# A minibinder against an Rrf2 family transcriptional regulator

The binder covered a largely helical surface of an Rrf2 family transcriptional regulator from the Bacteroidota/Chlorobiota group, where aromatic side chains lay among several lysines and a glutamate. All structures and binding outcomes here were computed, not measured.

Target sequence: MIKLSKKIEYGILALQYIAIHSDKIISAKEISEQMGIPYEFLSKTLQQLMKKGLIQSQQGIKGGYVLSKKPSDLTVKDIIIALEGKASFLDCFVSSKGLVCDRSPNCTIKNPMERLQSKVMQVFGTTTIEEIAAN

Starting binder, 71 residues: MSEDREELLRLRSLFLAAVAEQFPRIGDDPDEFWDAAWRVFDILDDALDTGDVEAGRRAYREFVRRWVGRQ

Computed backbone of the complex, before any changes:
């Protein structure tokens, strides 16, 4: 079963909530309560998103958050990169050491899997927070 | 709700409480702690889908042993 990590899920939920309420400053407490995200994990996720420039703190870290970009300029791919540090979906391409999968020298599947990864990342790269926040 | 699902929800609650207890003592960059915490959270979430209570128990006990019970 293909599944997004809890960290990515919470990042998407937090950013879409902030986007929906873009005319006010949104606290971590409000997001935690409204989205059902455990506060400590949400707080850590928001810190990472802020460090990566996707949100800004207002009135200090405990005050609240606003988006750094328009919701139409924030994509799921941006969130994945910010929270996971990479935009690779397949095991053959996940190593930061430059490794390919064990079957790379003799693997006839590598080119089809590269195409699949590109298509999946294209969907993430074209799916905006504005779209997710829309009813 | 099955006994297995109830046990997994209880384990998740205990895990979240353990993380909350450590949170004021962990600085902004305790990467090893948070890497472990996210892994356990994902394991417990997957266990709720699969019904694998032992995987959930093992993940919880190992996390507590390493990060909570230190003197």

Binder helices 1 and 2 met around target F41, while acidic residues on helix 2 reached target K3 and K6. Each mutant was built on the baseline, the best design up to that point, and compared with it.

## The aromatic patch and its rim

The first mutant was F15Y+P30N. Binder F15, in helix 1, lay against target F41, while loop residue P30 had no stable contact. Checked in silico, the pair looked like a wash. Y15 kept the contact and N30 made none, suggesting room for a hydroxyl at position 15.

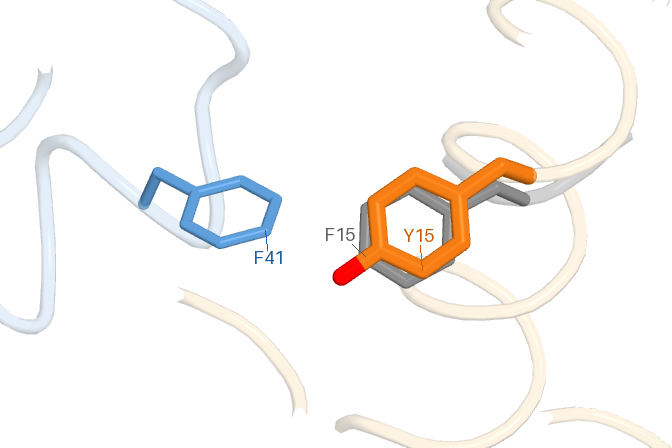
F15Y beside target F41, with the old side chain in gray, the new one in orange and target residues in blue. Here and below, any dashes link polar atoms that lie close in one sampled model; some don't hold up in repeat predictions, and the text doesn't count them.

F23L replaced a helix 1 ring that rested on target E40. Predicted binding was essentially unchanged. Leucine rested on E40 too, so this contact apparently did not require a ring.

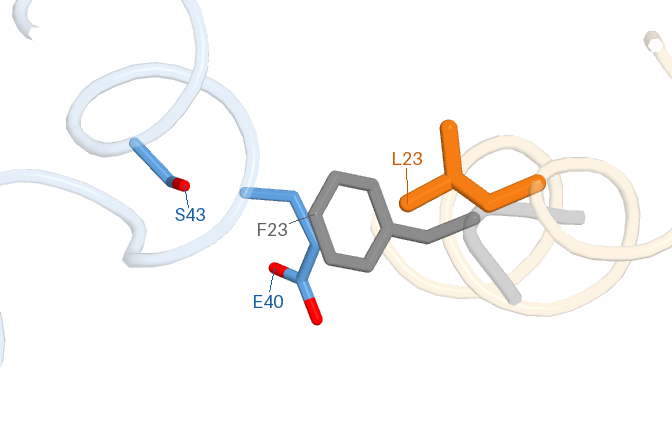
F23L with target E40 and S43.

W38R altered a helix 2 residue that touched target K6, K7, Y10 and F41. By prediction, this was probably a much worse binder. No reliable bound arrangement emerged, plausibly because arginine removed a broad nonpolar surface and brought positive charge near the lysines.

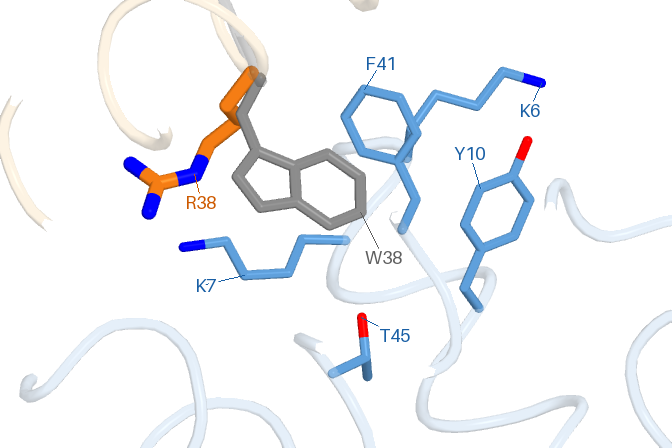
W38R, overlaid on the earlier design's pose, with target K6, K7, Y10, F41 and T45.

F15H+F41L changed binder F15, which touched target F41, and binder F41 in helix 2, which touched target K6, Y10, P38 and F41. Swapped into the baseline, the pair boosted predicted binding, and both were carried forward. H15 only grazed target F41, while L41 kept its predecessor's partners except P38. Leucine may have fitted the patch more easily, but neither substitution was tested alone.

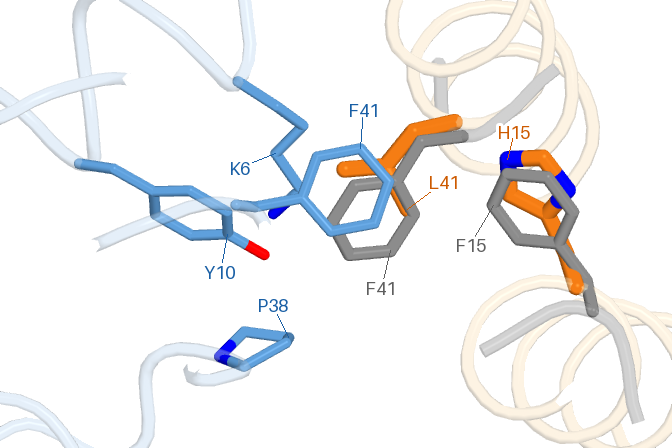
F41L and F15H with target K6, Y10, P38 and F41.

A37E lengthened a small helix 2 side chain lying against target F41. In silico it made little difference and was not kept. E37 still touched that ring. Binder H15 settled against it too, and F23 reached target S43 and K44, while W34 lost target E40. The interface seemed able to adjust around the glutamate.

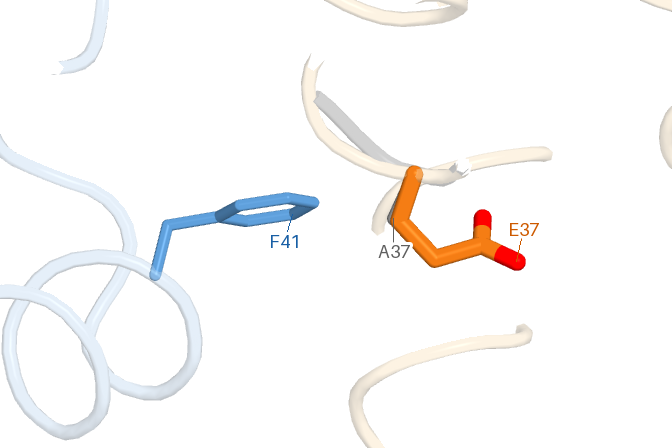
A37E beside target F41.

A20D replaced a helix 1 alanine that sat against target E40. Modelled binding weakened sharply, and the binder could not be placed with confidence. A larger, negative side chain probably crowded and repelled the glutamate.

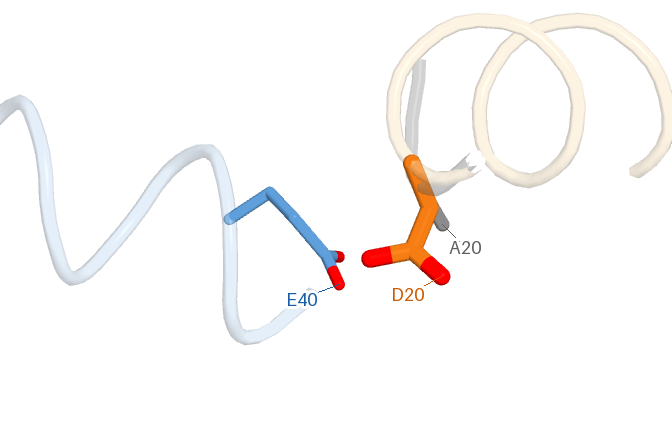
A20D, overlaid on the earlier design's pose, with target E40.

## Where the helices meet the target

R12H+L41F changed binder R12, a helix 1 charge close to the similarly charged target K6, and binder L41, which touched target K6, Y10 and F41. The prediction pointed to a far poorer binder. H12 made no lasting contact, and the restored phenylalanine had the same partners as leucine. These contacts did not explain the loss.

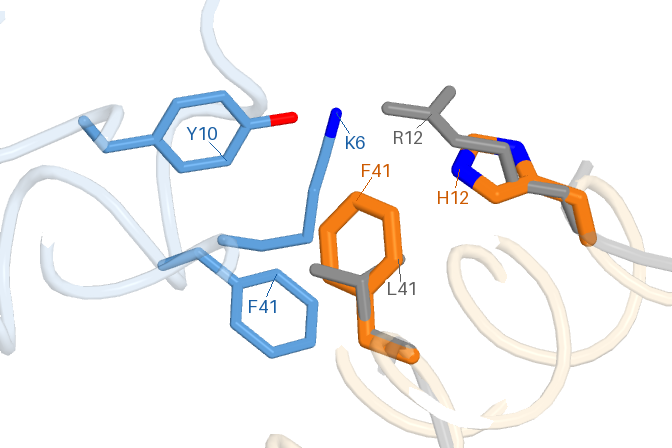
L41F and R12H with target K6, Y10 and F41.

V19Y+L41F paired the same reversion with a change to binder V19, which lay against target F41 from helix 1. Together they severely impaired predicted binding. The model found no convincing placement, perhaps because both enlarged side chains competed for space around the target ring.

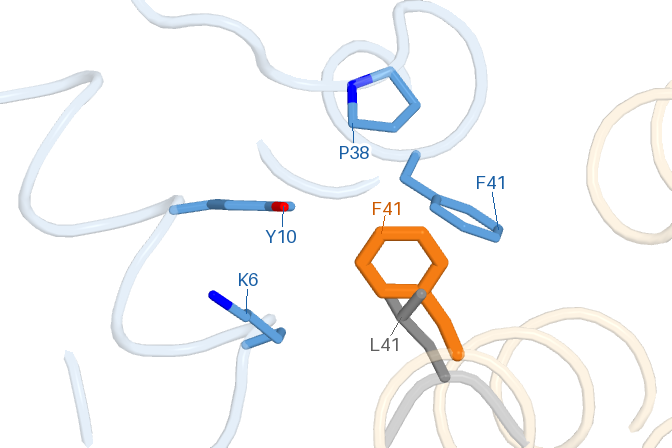
L41F with target K6, Y10, P38 and F41.

V19F+D45Q again changed the valine beside target F41. It also replaced binder D45 in helix 2, which lay along target K6, formed salt bridges with K3 and K6, and made a backbone hydrogen bond with K3. In silico, this looked like a large downgrade. F19 touched target E40 and F41, while Q45 kept only the packing against K6. Lost charge pairing was a likely cause, although bulk at position 19 could have contributed.

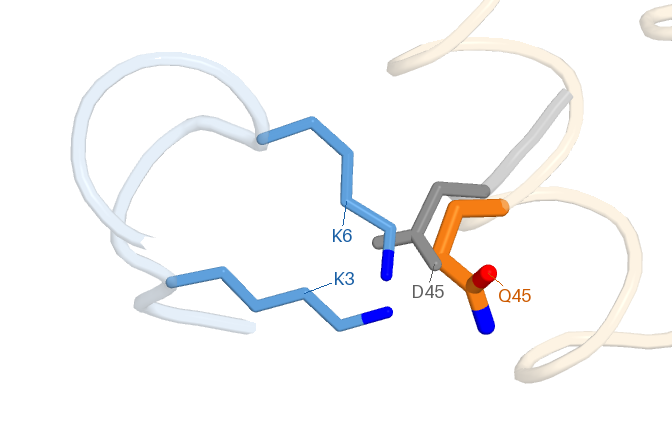
D45Q with target K3 and K6.

V19Y+A37L enlarged binder residues that both bordered target F41. Computed binding fell far below the baseline, with no dependable bound structure. Since position 37 had accepted glutamate, crowding by Y19 was the likelier explanation, but leucine was not tested separately.

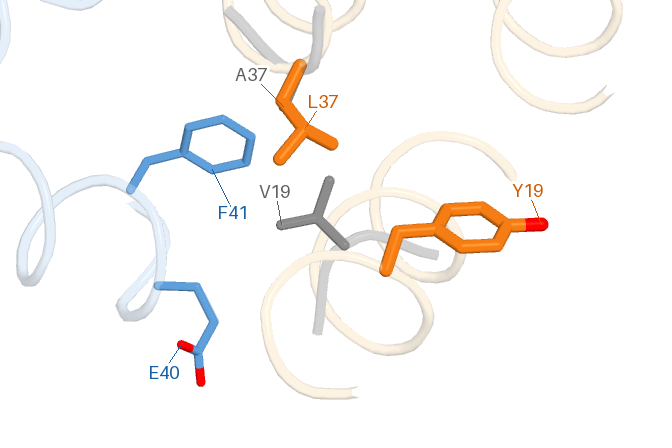
V19Y and A37L with target E40 and F41.

W34Y+L41V changed binder W34, which spanned target E40, F41 and K44 from helix 2, and L41, which contacted target K6, Y10 and F41. The modelled mutant was probably a much weaker binder. Y34 lost E40 and V41 lost Y10, although binder D31 gained a salt bridge with target K44. The smaller side chains may have left the patch underfilled.

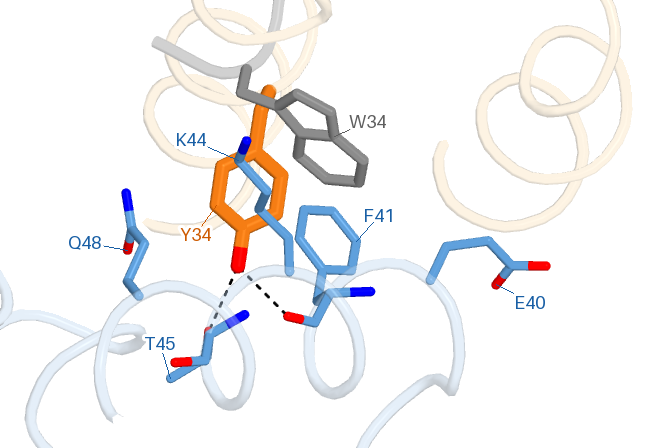
W34Y with target E40, F41, K44, T45 and Q48.

## The serine edge and the lysine face

E6R+F23Y altered helix 1 at binder E6, which had no stable target contact, and F23, which rested on target E40. Introduced into the baseline, the pair strengthened predicted binding, and both substitutions were retained. R6 made no stable contact either, whereas Y23 kept E40 and added a hydrogen bond to target S43. That bond, unavailable to phenylalanine or leucine, offered a plausible explanation, though an indirect effect of R6 could not be excluded.

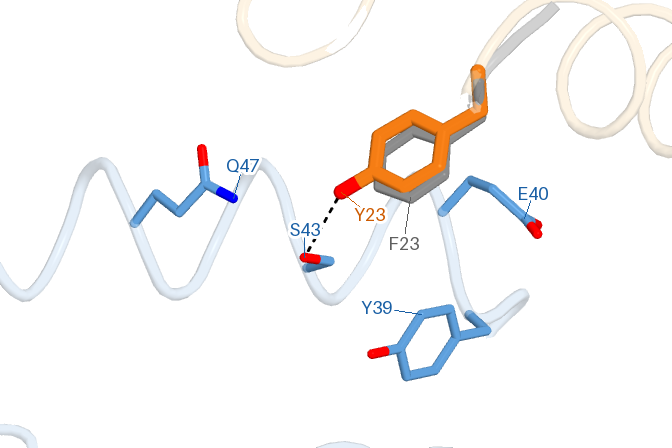
F23Y with target Y39, E40, S43 and Q47.

W38F shrank the binder ring that touched target K6, K7, Y10 and F41. Checked in silico, it looked like an upgrade, and it joined the baseline. F38 gave up K6 but kept the others. Taken with W38R, this suggested that the site favored an uncharged aromatic group, with the smaller ring fitting more comfortably.

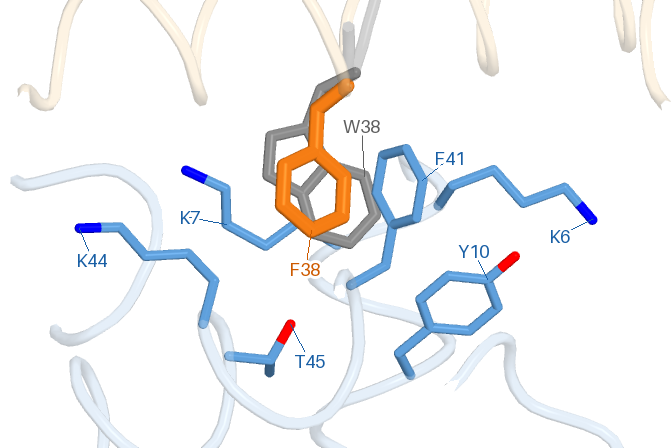
W38F with target K6, K7, Y10, F41, K44 and T45.

## Helix 1 and the flanking contacts

L16P replaced a helix 1 leucine that lay against target P38 and F41. Predicted binding dropped steeply. P16 made no lasting contact, binder Y23 lost target E40 and S43, and binder D28 lost its backbone hydrogen bond with target K44. Binder H15 met target F41, and R12 approached the positive charge of target K6. Proline probably distorted the helix as well as removing nonpolar packing.

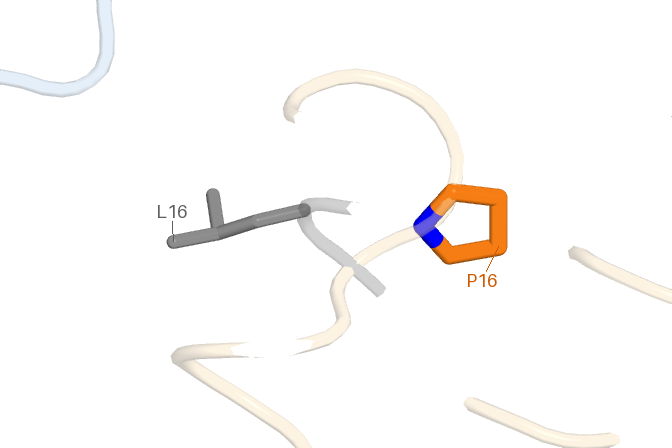
L16P, with the old binder overlaid on the new pose and no target residue near enough to draw.

R12A+D46Q changed binder R12, which by then only brushed target Y10 and P38, and D46 in helix 2, which brushed target K3. The prediction indicated a much worse binder. Neither replacement held a contact, and the binder shifted: A17 met target E40, while L16, V19 and Y23 lost target P38, F41 and E40, respectively. One or both original residues may have helped position the binder despite their faint contacts.

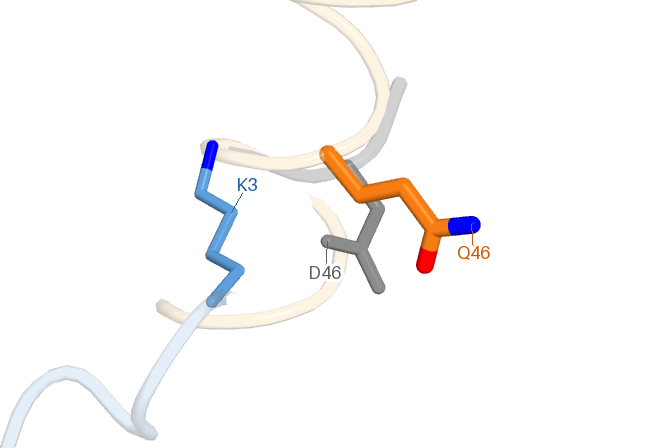
D46Q beside target K3.

A37E+D46E changed the binder alanine against target F41 and the aspartate at the fringe of target K3. In the baseline, this combination greatly impaired modelled binding. E37 touched target F41 and K44, and E46 still only skimmed K3. Binder Y23 and W34 gained contacts with target K44 and K7, respectively, but binder D28 lost K44 and Q47, and D31 lost its salt bridge with K44. E37 may have disturbed the arrangement around K44. Because it had been neutral on an earlier baseline, either the changed surroundings or D46E could have mattered.

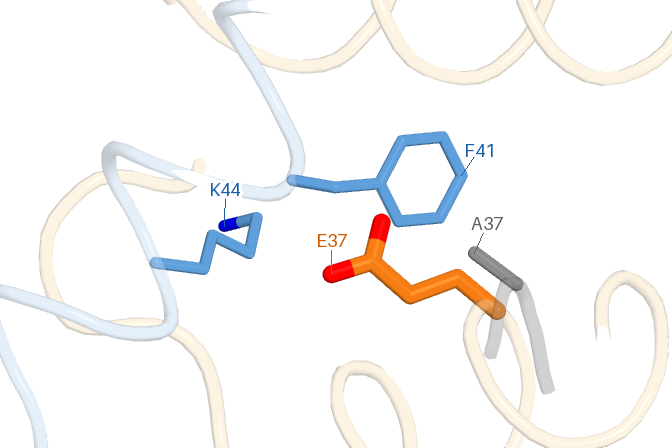
A37E with target F41 and K44.

## The overall interface

The best design carried E6R+F15H+F23Y+W38F+F41L. It was predicted to bind far better than the starting design, with a confidently modelled interface.

Final binder: MSEDRRELLRLRSLHLAAVAEQYPRIGDDPDEFWDAAFRVLDILDDALDTGDVEAGRRAYREFVRRWVGRQ

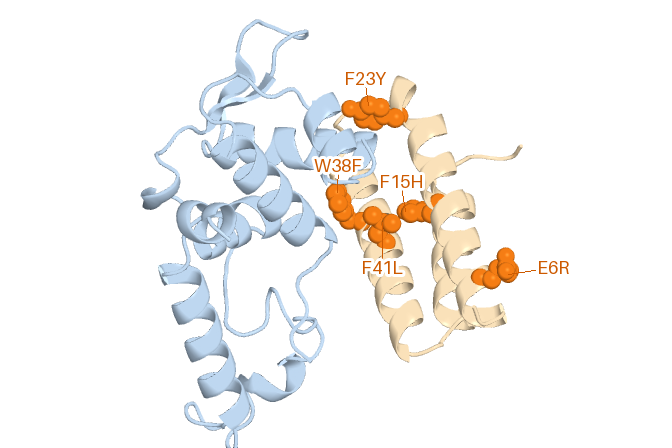
The final complex, with the target in pale blue, the binder in pale orange and side chains differing from the start as orange spheres.

The predictions favored a fitted nonpolar cluster around target F41, supplied by binder L16, V19, W34, A37, F38 and L41, with the last two also covering target Y10. Phenylalanine was preferred to tryptophan at position 38. Paired substitutions more tentatively supported valine at 19, tryptophan at 34, leucine at 41, and a tyrosine at 23 able to hydrogen-bond to target S43.

Around this cluster, the favored design met the target's lysines with acidic residues. Binder D31 paired with K44, D35 with K7, D45 with K3 and K6, and D49 with K3, while D42 hydrogen-bonded to the backbone of target K6.

The predictions argued against arginine at binder position 38, aspartate at 20 beside target E40, and proline at 16. With less certainty, because other substitutions accompanied them, they also disfavored aromatic rings at 19, phenylalanine or valine at 41, removing the charge of D45, and replacing R12 or D46.